Designing a helical binder for an L1 element protein

The surface covered by the binder is mostly one long helix, with a stripe of leucines and threonines flanked by charged side chains, plus a small charged patch on nearby strands. It belongs to the L1 transposable element RRM domain-containing protein of Sarcophilus harrisii.

The target sequence: MEKNSTDQNNTFKNSIGHIQKEVKKAIEENNSLKIRTEQIETNDSLRQQESVKQKQKNDKLEKTTNYLLTKTTDLENRSRRDNLRIIGLSENYDEKKSLDTILQEIIKENCPDVIESEGKIGIERIHRTPSERNPKIKTPRNIVAKFQNYKIKEKILQAAKKKPFKYRGATIRITQDLAASTLKERRA

The starting design, a two-helix minibinder of 63 residues: SSEEEDEIMAEVEAALPRLQRAREQQRAEPTKEASDEVERLAQELIELLAEAERIFAENERQQ

All structures and outcomes here are computed, not measured, and real binding may differ. Each mutant is compared with the parent, the best design so far. Substitutions are always in the binder, and the residues they contact are the target's.

What does E39V/E53Q do? On the second helix, E39 forms a salt bridge with K57 and rests against L61, while E53 pairs with R78. The mutant comes out far behind in the prediction, with no reliable binding pose. Removing both negative charges probably costs it anchors at either end of the leucine stripe.

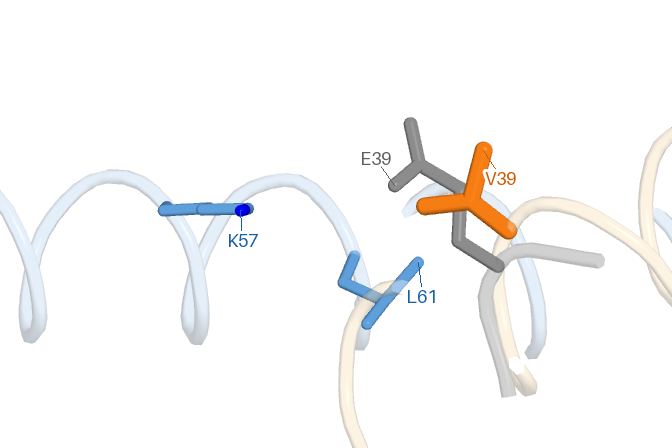
E39V beside the target's K57 and L61, with the old side chain gray, the new one orange and target residues blue. Only one of the repeated predictions is pictured each time, with dashes for its possible hydrogen bonds; the text counts only contacts that most of the models share.

How about E13W/I46T? E13, on the first helix, pairs with R80 but lies against the like-charged E76, and I46 packs against L68. This pair comes out behind. W13 hydrogen-bonds to E76 but gives up the R80 bridge, and the smaller, polar T46 only grazes L68. Either loss could be responsible.

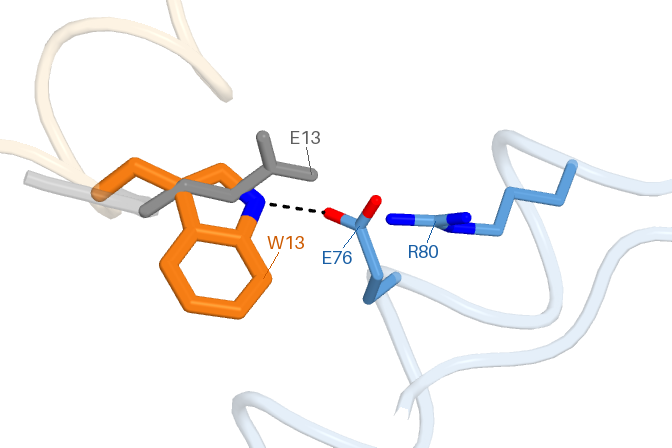
E13W with the target's E76 and R80.

What happens with K32V/E39D? K32 just brushes Q54, and E39 meets K57 and L61. The prediction puts the mutant far behind and cannot place it with confidence. Aspartate keeps the charge but is a carbon shorter, so reach may matter at 39, although K32V could also be at fault.

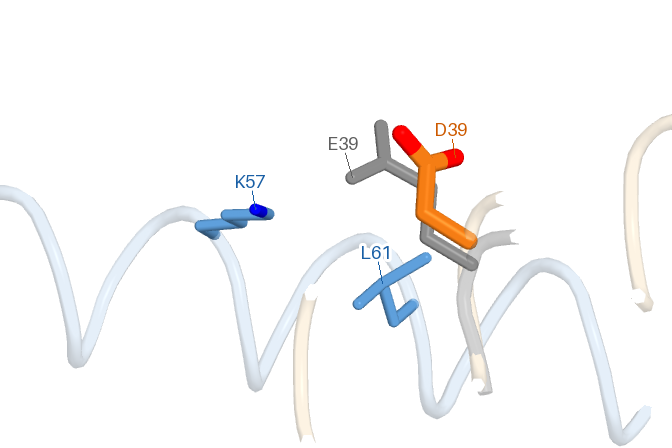
E39D with the target's K57 and L61.

And M9I/F56N? M9 lies across L75, E76 and S79, and F56 covers L75 and S79 from the other helix. The mutant falls far behind, again without a dependable pose. A branched isoleucine and a small, polar asparagine probably cannot cover this shared patch as the original pair does.

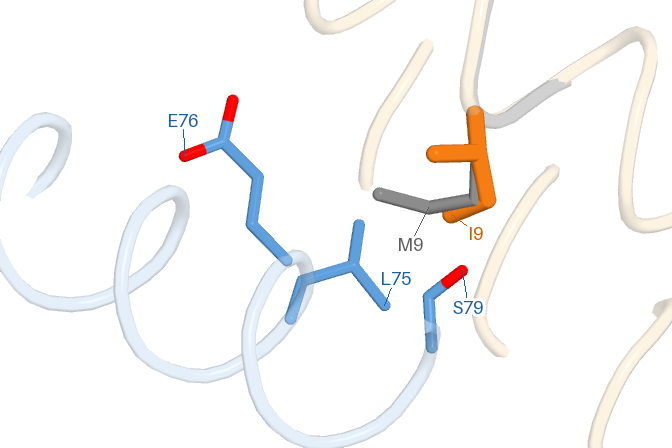
M9I with the target's L75, E76 and S79.

Where does L19W/E53G land? L19 sits against T65, and E53 bridges to R78. It lands far behind in the prediction, with its placement uncertain. Tryptophan may crowd the middle of the interface, while glycine removes the charge and tends to loosen a helix.

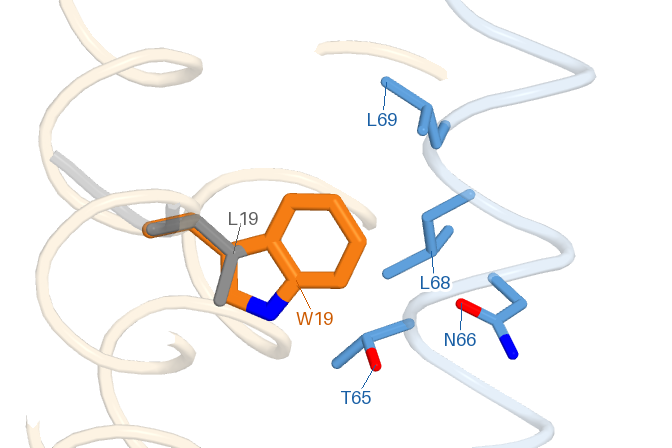
L19W, with the mutant laid onto the parent's pose, near the target's T65, N66, L68 and L69.

What comes of Q26N/A52G? Both old residues are marginal, Q26 skimming N58 and A52 skimming L75. The mutant comes out far ahead in the prediction and becomes the parent. N26 now hydrogen-bonds to N58, replacing S35 as its partner; S35 settles against K57, and R23 against E62. G52 still hardly meets L75. The shorter amide seems well placed for N58, though the glycine's share of the gain is unknown.

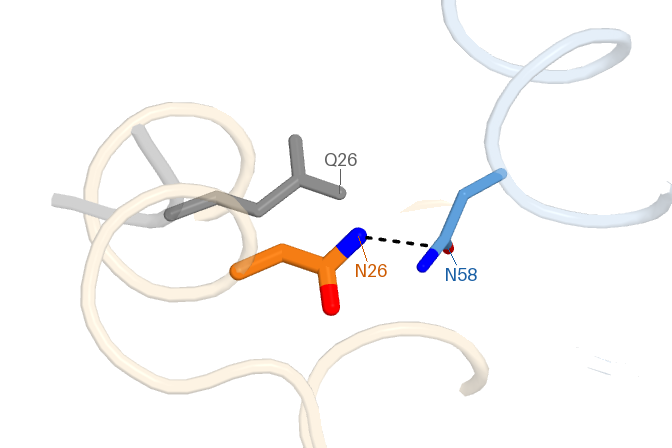
Q26N with the target's N58.

How does the new parent take V12Y/E39Q? V12 lightly touches T72 and L75, and E39 still engages K57 and L61. The result is far behind. Y12 reaches L75, and Q39 keeps L61 but loses the K57 bridge. Glutamine has nearly the shape of glutamate, which points to the missing charge, but the bulky tyrosine may contribute too.

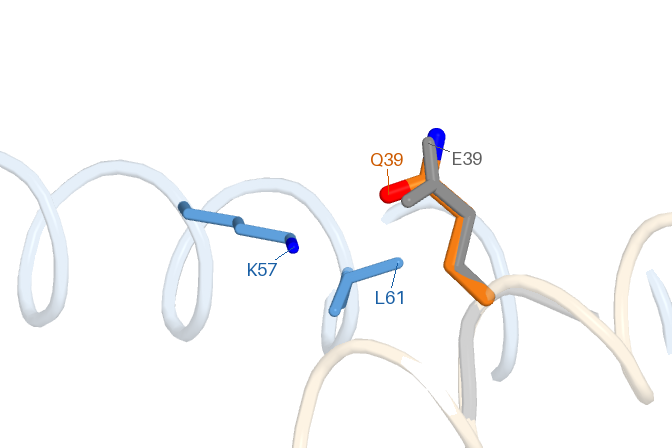
E39Q with the target's K57 and L61.

What about E44Q/Q62R, where neither old residue makes a lasting contact? The mutant comes out about level, and the parent stays. Neither new side chain engages the target either, which probably explains why the changes in charge matter so little.

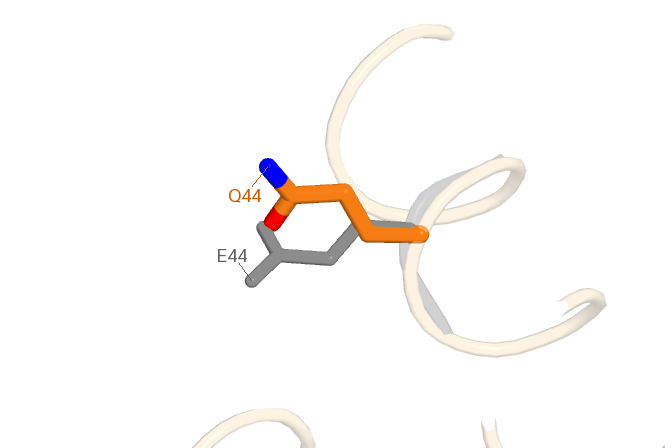
E44Q, with no target residue near enough to be drawn.

What follows from E5D/E53K? E5 pairs with K146 in the strand patch, and E53 with R78. The prediction leaves this mutant far behind, with no trustworthy pose. Lysine at 53 would face a positive arginine, turning attraction into repulsion, and the shorter D5 may struggle to reach K146.

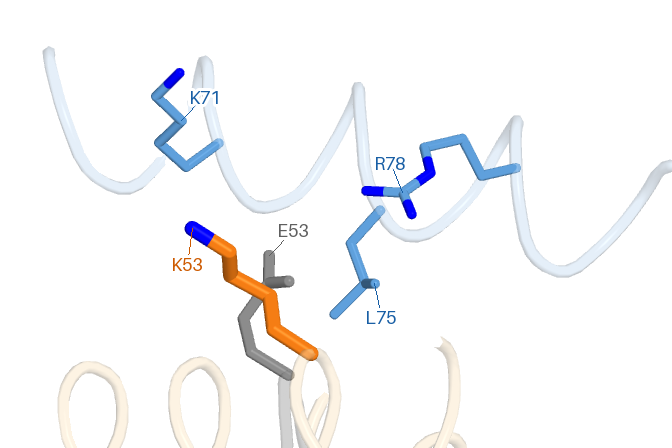
E53K with the target's K71, L75 and R78.

How does V12Y/N26L fare? V12 is at the fringe of T72 and L75, and N26 hydrogen-bonds to N58. It comes out far behind. Y12 packs against both neighbours and L26 leans on N58, but leucine cannot make the hydrogen bond, and L16 leaves L69. The lost bond is a plausible cause, as is crowding by tyrosine, which now appears in two poor mutants.

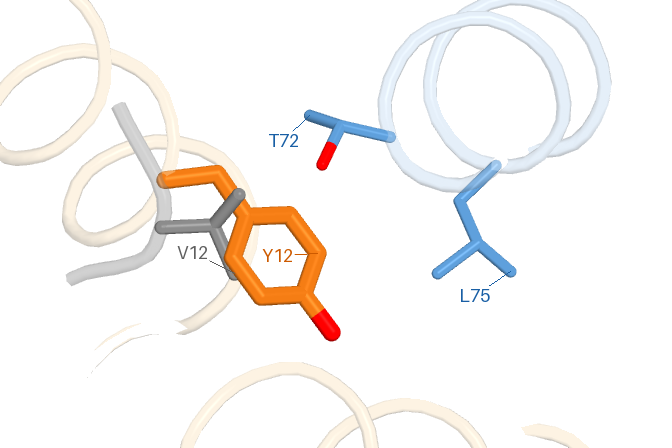
V12Y with the target's T72 and L75.

What is the effect of M9L/L49F? M9 spans L75, E76 and S79, while L49 lies on K71, T72 and L75. The mutant trails far behind in the prediction. F49 adds L68, but L9 retains only E76, and the packing of R23 on E62 and S35 on K57 disappears. The larger ring may shift the binder, or leucine may fill methionine's place poorly.

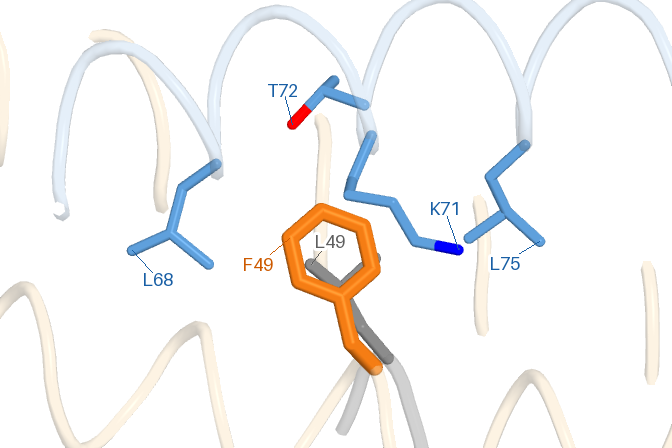
L49F with the target's L68, K71, T72 and L75.

What does E13R/E53D bring? E13 sits near the negative E76, and E53 pairs with R78. This mutant comes out ahead and is the new parent. R13 forms a salt bridge with E76, though it now has the positive R80 nearby, and D53 keeps the R78 bridge. Turning repulsion at E76 into attraction is the likely benefit, but the two substitutions are not tested apart.

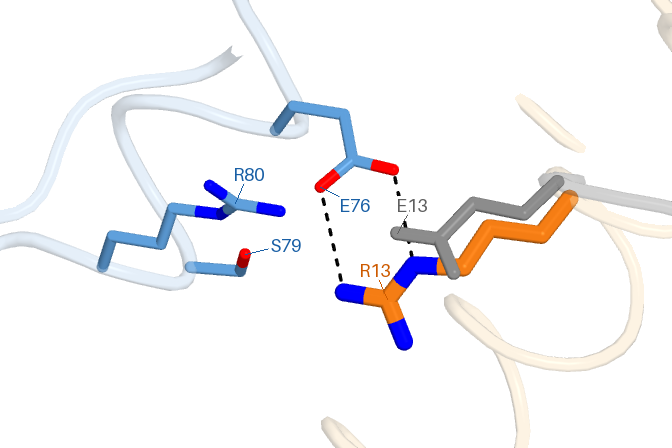
E13R with the target's E76, S79 and R80.

How does this parent respond to D6P/R23M? D6 pairs with R125; R23 bridges to E62, hydrogen-bonds to N66 and packs against T65. The prediction places the mutant behind. M23 lies along L61, E62 and T65 without those polar links. P6 loses R125, while S2 lets go of E124 and K146, and E5 of K146. Proline probably disturbs the start of the helix and its hold on the strands.

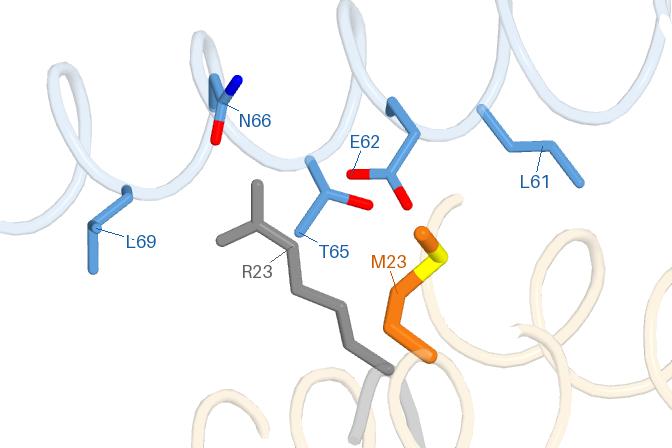
R23M with the target's L61, E62, T65, N66 and L69.

And M9L/E39F? M9 covers L75, E76 and S79, and E39 contacts K57 and L61. The mutant comes out behind. L9 misses E76, and F39 keeps L61 but cannot pair with K57. Both losses echo earlier mutants, suggesting that hydrophobic bulk replaces neither methionine's flexible reach nor glutamate's charge.

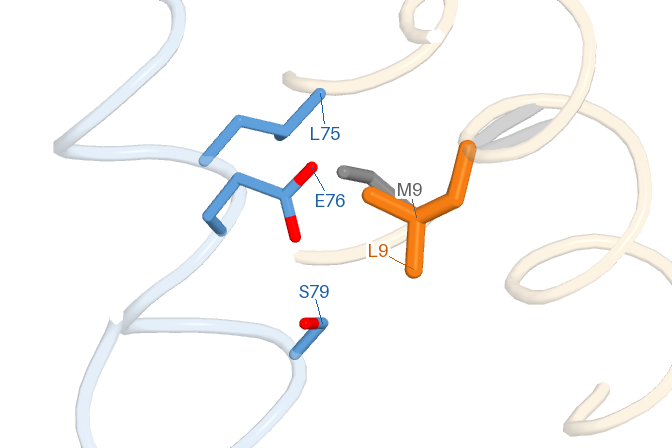
M9L with the target's L75, E76 and S79.

What do we get from A42V/F56Y? A42 grazes L68, and F56 rests on L75, R78 and S79. These modest enlargements come out behind in the prediction. Y56 keeps the same partners, and V42 brushes L61, T64, T65 and L68 without packing firmly. On the first helix, L16 and Q20 lose L69 and L19 loses T65, so the added bulk may be lifting that helix away.

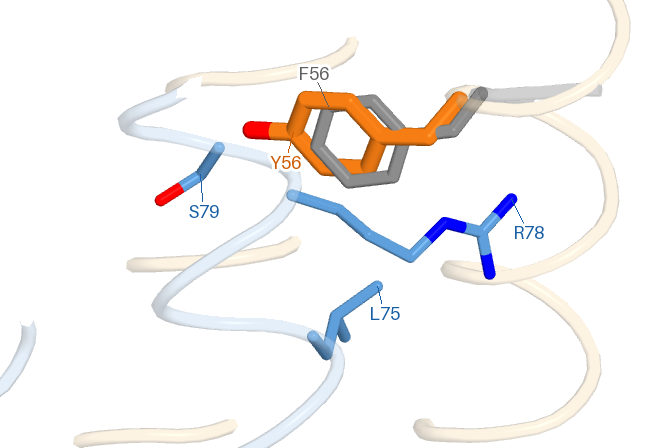
F56Y with the target's L75, R78 and S79.

Where does R23Q/E60D leave things? R23 engages E62, T65 and N66, and E60 pairs with R78. The mutant finishes about even with the parent, which is kept. Q23 loses the salt bridge but still packs against E62 and hydrogen-bonds to the backbone of L61, while D60 switches to R81. The new polar contacts appear to make up for the old ones.

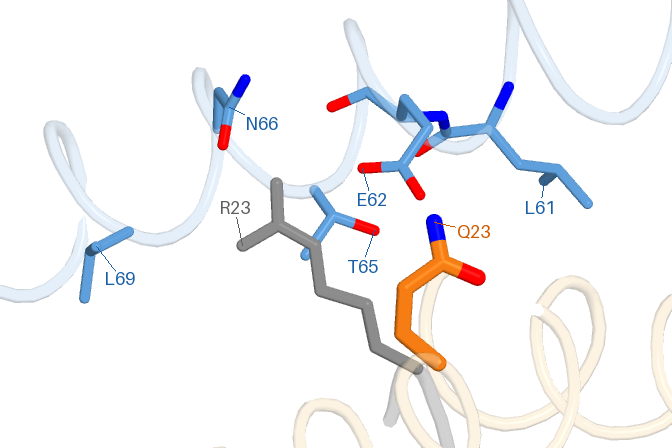
R23Q with the target's L61, E62, T65, N66 and L69.

The best design carries E13R/Q26N/A52G/E53D. It comes out far ahead of the start, with a confidently predicted interface.

Its sequence: SSEEEDEIMAEVRAALPRLQRAREQNRAEPTKEASDEVERLAQELIELLAEGDRIFAENERQQ

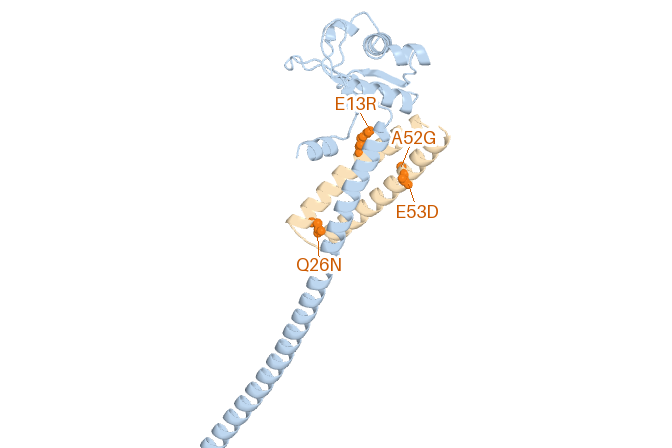
The final complex, with the target pale blue, the binder pale orange and side chains that differ from the start as orange spheres.

What, then, does this target want? The predictions favor a close-fitting hydrophobic core, with binder residues M9, L16, L19, V38, L45, I46, L49 and F56 covering the target's helix from L61 to S79. Around it they favor matched charges: glutamate at 39 for K57, an acid of either length at 53 for R78, and arginine at 13 for E76. Asparagine at 26 suits N58, and position 23 accepts arginine or glutamine. At the start of the first helix, S2, E5 and D6 hold the target's E124, R125 and K146.

Because the substitutions come in pairs, the lessons about single positions remain inferences. Still, the predictions disfavor removing the acids at 39 and 53, replacing M9 with a branched residue, placing proline at 6, putting small polar residues in the core, and forcing larger side chains into positions 12, 19, 42 or 49.